# Designing a minibinder against a DUF3127 protein

The target is a DUF3127 domain-containing protein from Oscillospiraceae.

Target sequence: MKVIGFRKSSFKGDDGQTVSGVNLFLTEKCEKGEGQSCDRVYITDQRLTACGYTPKIGDEVKLEYNRYGKCSGVRLAKF

Starting binder, the first template: SIENAIKKIRRNIKKKVKKKFKKMKKKLKKLGPEEREKEIVRVAKGLFKEFEDLLKAAGADDDQIDVVMAHADDVIEEVLDEVLAEINN

All structures and binding outcomes here are computed predictions, not measurements.

## 1. E77Y

Binder E77, in helix 3, grazes target Y68. Is the E77Y variant likely to gain or lose affinity?

Result: It is predicted to lose affinity, so the template stays. No reliable bound structure emerges to show why.

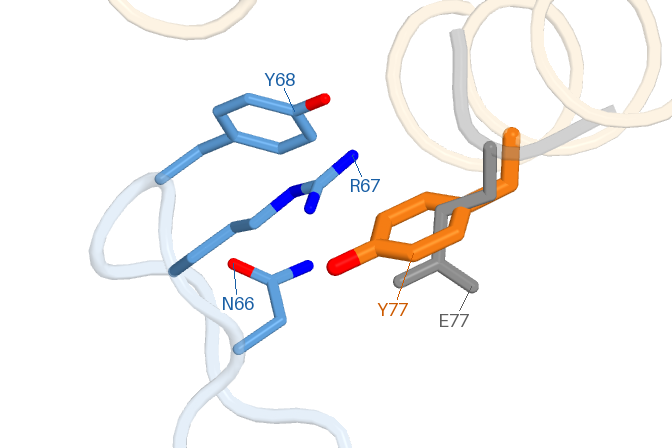
E77Y, with the old side chain gray, the new one orange, and target N66, R67 and Y68 blue. Each close-up shows one of several predicted models, with close polar atoms joined by dashes; a bond that most other predictions lack is treated as absent in the text.

## 2. K7N+E37D+D73K

Binder K7 (helix 1) rests against target D14, and E37 (helix 2) forms a salt bridge with target R67. Binder D73 (helix 3) pairs with target R47 and hydrogen-bonds to N66. Does binding get worse or better with K7N+E37D+D73K?

Result: Far worse, the prediction says, and the template stays. The complex is uncertain, but placing lysine near positively charged target R47 could turn attraction into repulsion.

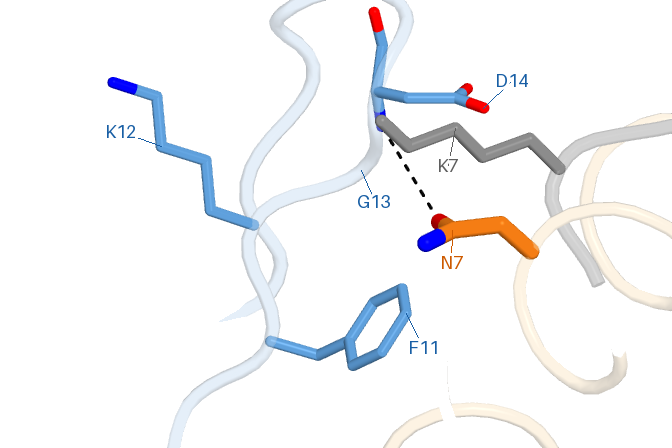
K7N with target F11, K12, G13 and D14.

## 3. K7M

How does binding shift, if at all, when K7M alone replaces the binder lysine beside target D14?

Result: Predicted binding hardly shifts, and the template keeps K7. Methionine also lies against target D14, suggesting that this contact does not need a positive charge.

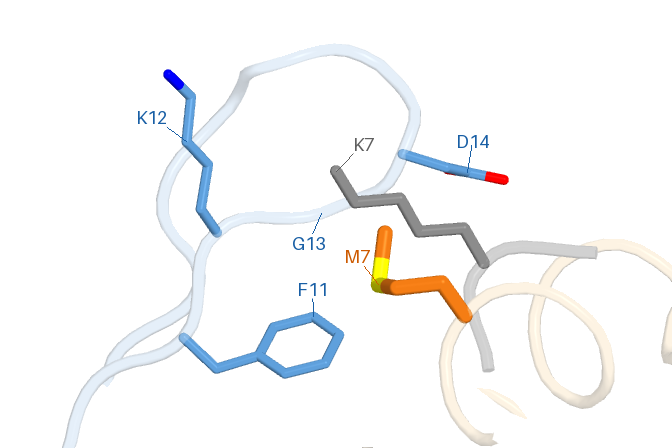
K7M with target F11, K12, G13 and D14.

## 4. E37G+D66E+D73G

Binder D66, in helix 3, pairs with target R40 and touches Y42, while binder E37 and D73 pair with target R67 and R47. Does E37G+D66E+D73G outperform the template?

Result: No, it is predicted to underperform and is dropped. Its placement is unreliable, though the glycines remove acidic partners for the target's arginines and may loosen the helices.

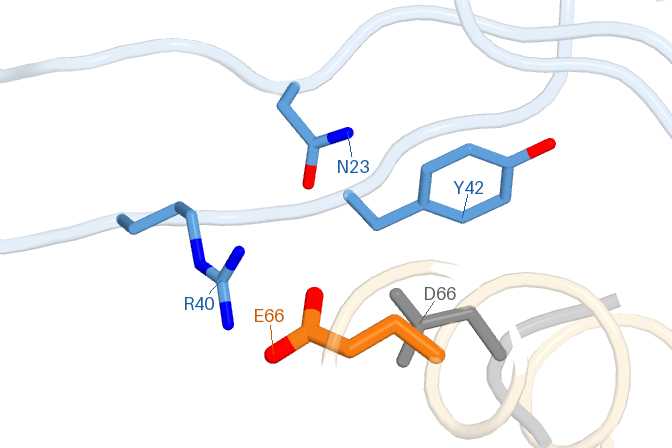
D66E with target N23, R40 and Y42.

## 5. R10H

Binder R10, in helix 1, only brushes target V19. Is R10H likely to raise or lower affinity?

Result: Predicted affinity rises, and this variant becomes the template. H10 settles against target F11, where a ring may fit better than a long, charged chain. Binder D62 and D63 also gain salt bridges to target R40, and binder V67 meets target S9.

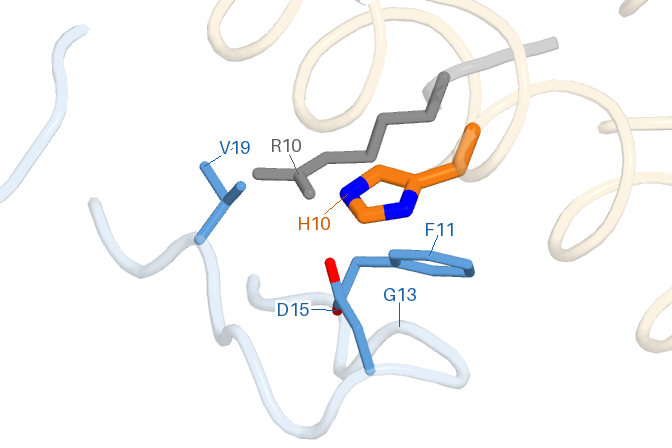
R10H with target F11, G13, D15 and V19.

## 6. I6V+A70P+L80N

Binder I6 (helix 1) contacts target F11. In helix 3, A70 sits against target Y42, and L80 skims target R67 and Y68. Is binding better or worse with I6V+A70P+L80N?

Result: Much worse in the model, so the template stays. V6 still meets target F11, P70 touches target Y42 and T44, and N80 hydrogen-bonds to target Y68, but binder K7, K45 and V67 lose contacts. Proline may distort helix 3, although its effect is not isolated.

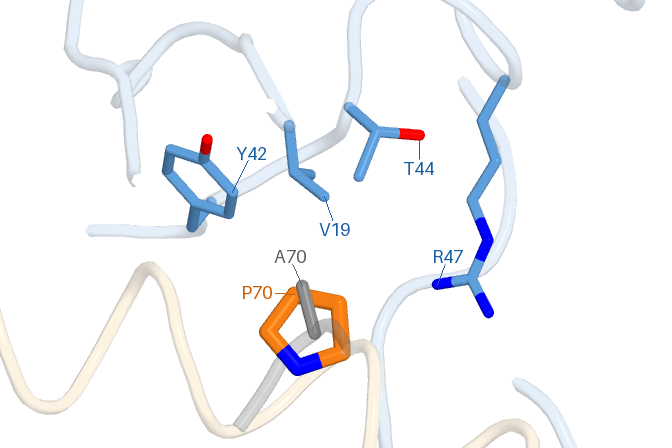
A70P with target V19, Y42, T44 and R47.

## 7. F48W+D63W+I76V

Binder F48 (helix 2) lies against target Y68 and K70. In helix 3, D63 pairs with target R7 and R40, and I76 contacts target Y68. Which way, if any, does F48W+D63W+I76V shift binding?

Result: Predicted binding shifts downward, and the variant is set aside. W48 keeps the same partners, W63 trades its salt bridges for packing against target R7, N23, F25 and R40, and V76 scarcely reaches target Y68. Binder D62 also loses its salt bridge, so poorer charge pairing may contribute.

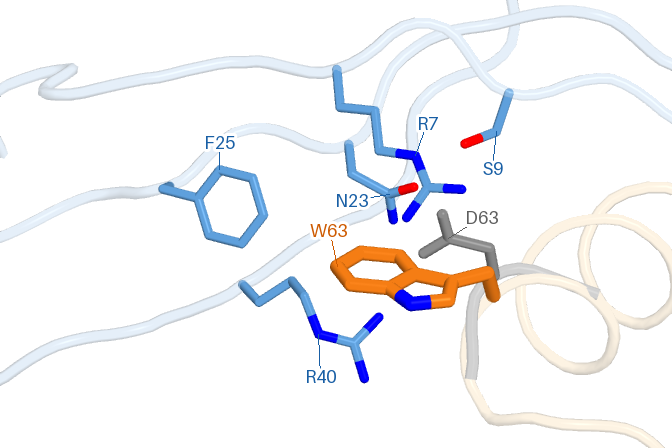
D63W with target R7, S9, N23, F25 and R40.

## 8. I6F

I6F puts an aromatic ring where the binder's isoleucine meets target F11. Does this variant bind better than the template?

Result: No, it is expected to bind less well, and I6 stays. F6 still touches target F11, but binder V68 loses that contact and binder D63 loses its bridge to target R40. The ring may crowd its neighbors.

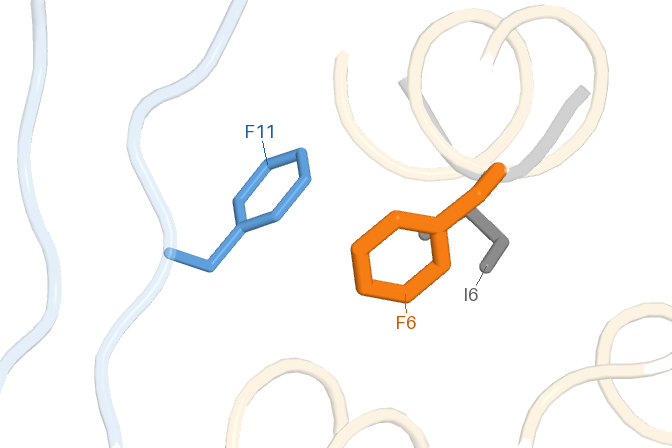
I6F with target F11.

## 9. R11F+K45M+E77L

Binder R11 (helix 1) pairs with target D14, and K45 (helix 2) leans on target Y68. In this template, binder E77 bridges to target R67 and hydrogen-bonds to Y68. Should R11F+K45M+E77L gain or lose affinity?

Result: A large loss is predicted, so the template stays. M45 still meets target Y68, but F11 of the binder finds no lasting partner and L77 makes only glancing contacts. Lost salt bridges, including binder D63's to target R40, plausibly contribute.

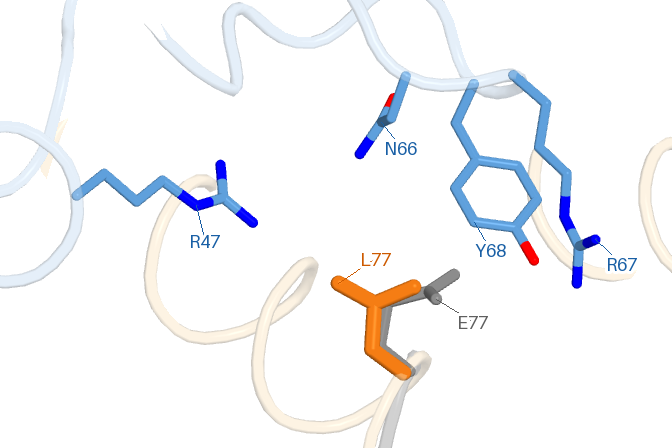
E77L with target R47, N66, R67 and Y68.

## 10. I6R

I6R gives a charge to the binder position resting against target F11. Does binding worsen or improve?

Result: Modelled binding worsens, and I6 is retained. R6 hardly reaches target F11, whose nonpolar ring probably prefers a compact hydrophobic partner.

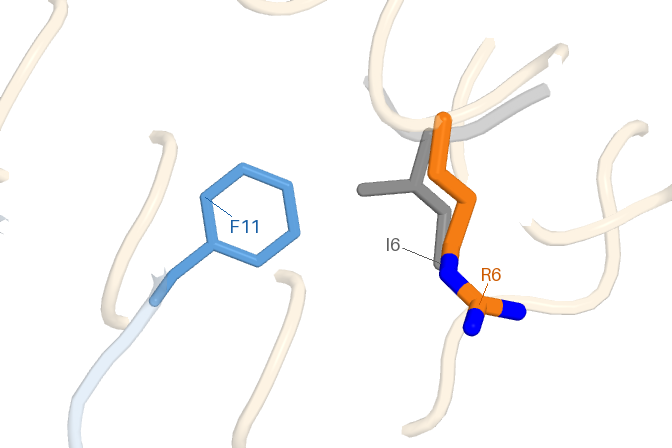
I6R with target F11.

## 11. F48Y

F48Y adds a hydroxyl to the binder ring lying against target Y68 and K70. How does binding move, if at all?

Result: It moves downward in the prediction, so F48 stays. Y48 keeps both partners, but binder E77 loses its hydrogen bond to target Y68, hinting that the hydroxyl disturbs this patch.

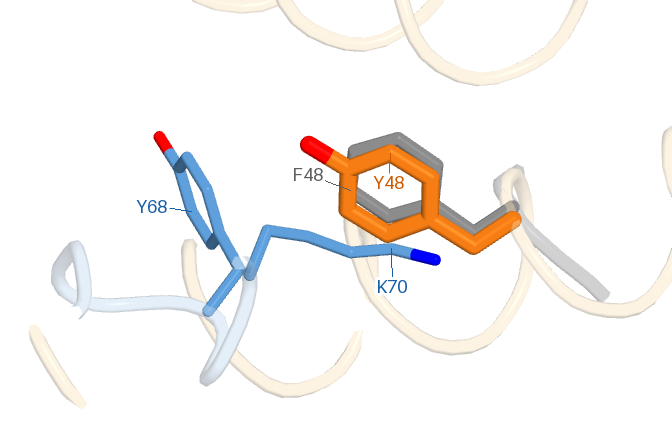
F48Y with target Y68 and K70.

## 12. H10F

Binder H10 sits against target F11. Is it fair to say that H10F outperforms the template?

Result: Yes, it is predicted to bind better and becomes the template. F10 contacts target F11, G13, Q17 and V19, so the larger, less polar ring probably covers this surface more fully than histidine or arginine.

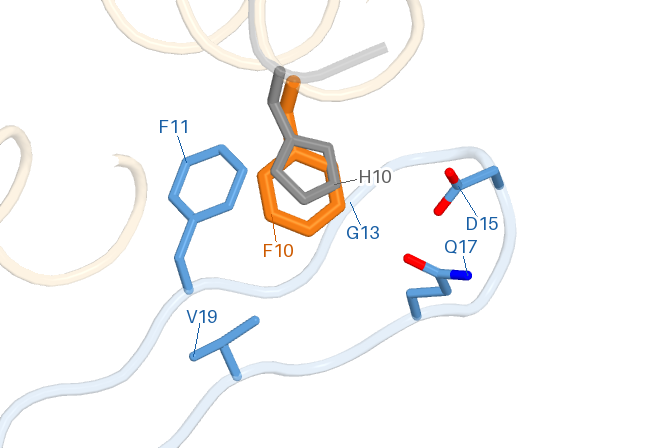
H10F with target F11, G13, D15, Q17 and V19.

## 13. A44G+D66G+V67P

Binder A44 (helix 2) touches target Y68. In helix 3, D66 engages target N23, R40 and Y42, while V67 lies against target S9, S10, F11, V19 and Y42. Is A44G+D66G+V67P likely to gain or lose affinity?

Result: It gains predicted affinity, and all three changes enter the template. The glycines make little contact, P67 keeps valine's partners except S9, and binder I40 now reaches target R67 and Y68. Smaller side chains may allow a closer approach, and proline is often tolerated near a helix's start, but no single change can be credited.

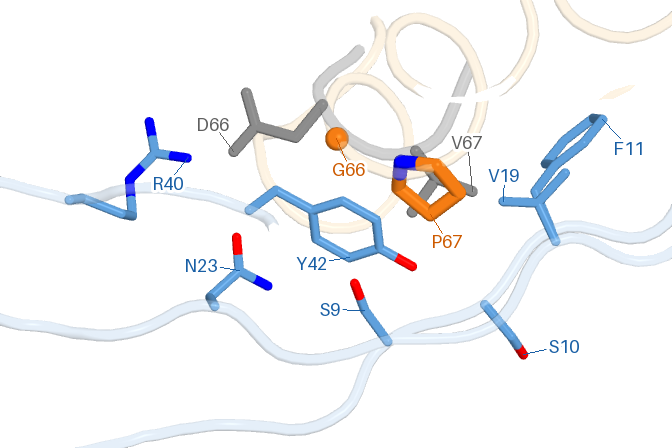
V67P and D66G with target S9, S10, F11, V19, N23, R40 and Y42.

## 14. F21W+M69E+H71Y

Binder F21 (helix 1) has no stable target contact. In helix 3, M69 brushes target K70, and H71 rests on target V19. Does F21W+M69E+H71Y make binding worse or better?

Result: Far worse, by prediction, and the template stays. W21 and E69 find no lasting partner, while Y71 touches target Q17 and V19. Binder I40 and D73 lose contacts with the target's N66–Y68 loop, which may explain the drop, though the responsible change is unclear.

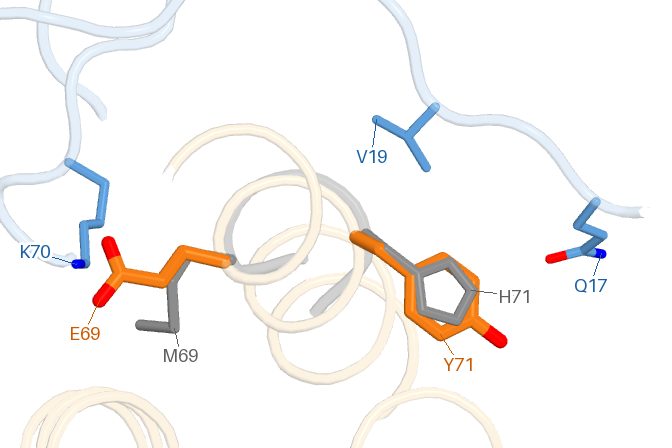
H71Y and M69E with target Q17, V19 and K70.

## 15. K15R

Binder K15, in helix 1, makes no persistent contact with the target. Does K15R shift binding either way?

Result: Computed binding stays about level, and K15 remains. Arginine keeps the charge and likewise finds no partner, which probably explains the tie.

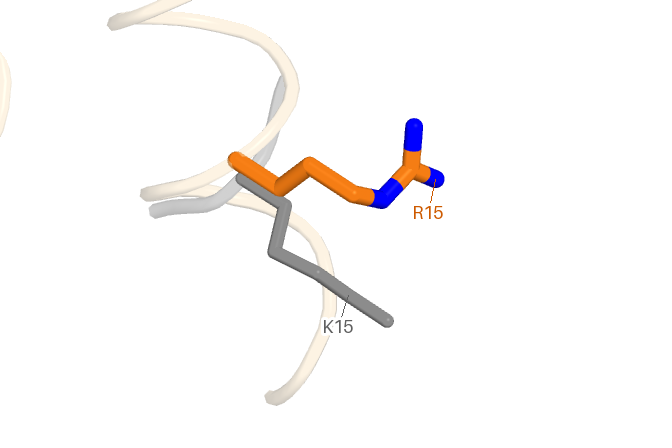
K15R, with no target residue near enough to draw.

## 16. D62A

Binder D62, in helix 3, lies against target R40 and forms a salt bridge with it. Does D62A outperform the template?

Result: No, predicted performance is on par, so D62 stays. A62 only skims target N23 and R40, but binder D63 picks up a bridge to R40 that may compensate.

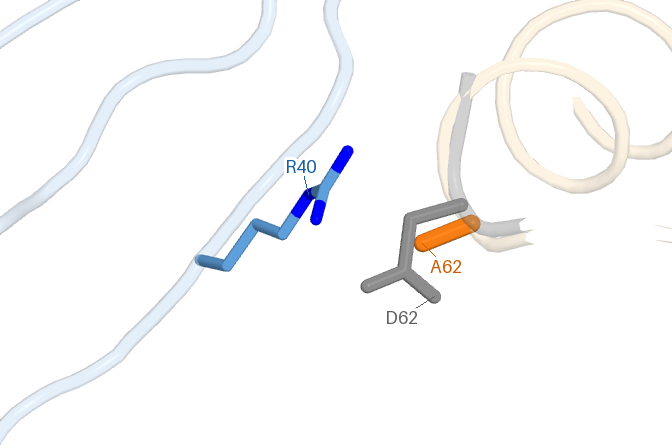
D62A with target R40.

## 17. P67L

Binder P67 nestles among target S10, F11, V19 and Y42. Is affinity likely to rise or fall with P67L?

Result: It is predicted to fall sharply, and P67 stays. Leucine additionally reaches target S9 and S20, but binder D63 loses its backbone hydrogen bond to target S9, and binder V68 leaves target F11. Leucine may be too long for a site that accepts valine or proline.

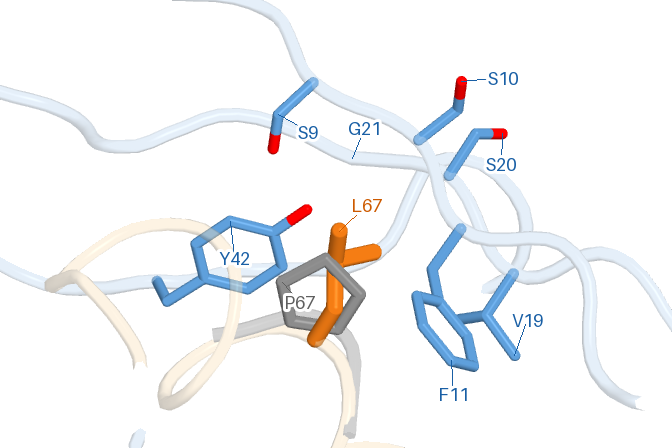
P67L with target S9, S10, F11, V19, S20 and Y42.

## The best design and what the target wants

The best design carries R10F+A44G+D66G+V67P and is predicted to bind far better than the starting binder.

Final sequence: SIENAIKKIFRNIKKKVKKKFKKMKKKLKKLGPEEREKEIVRVGKGLFKEFEDLLKAAGADDDQIGPVMAHADDVIEEVLDEVLAEINN

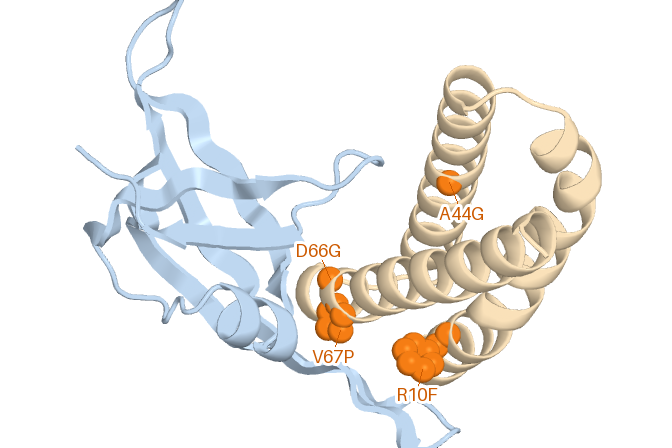
The final complex, with the target pale blue, the binder pale orange and side chains that differ from the start as orange spheres.

The predictions favor close nonpolar packing around target F11, V19 and Y42. The binder supplies it through isoleucine at 6, phenylalanine at 10, a compact residue at 67 and alanine at 70, supported by V68 and H71. Proline at 67 and glycines at 44 and 66 are favored as a set. Around target Y68, binder I40, K45, F48 and I76 form another patch, with phenylalanine preferred over tyrosine at 48.

The models also favor acidic binder residues facing the target's arginines: E37 with R67, D63 with R7, and D74 and E77 with R47. Binder D73 hydrogen-bonds to target N66, and binder R11 pairs with target D14. Support for these polar pairs comes mostly from contacts and combined changes, while K7M, K15R and D62A appear tolerated.

The predictions argue against phenylalanine or arginine at binder position 6, leucine at 67 and tyrosine at 77. They also disfavor stripping several salt bridges from target D14, R47 and R67 at once and, less certainly, placing proline at binder position 70.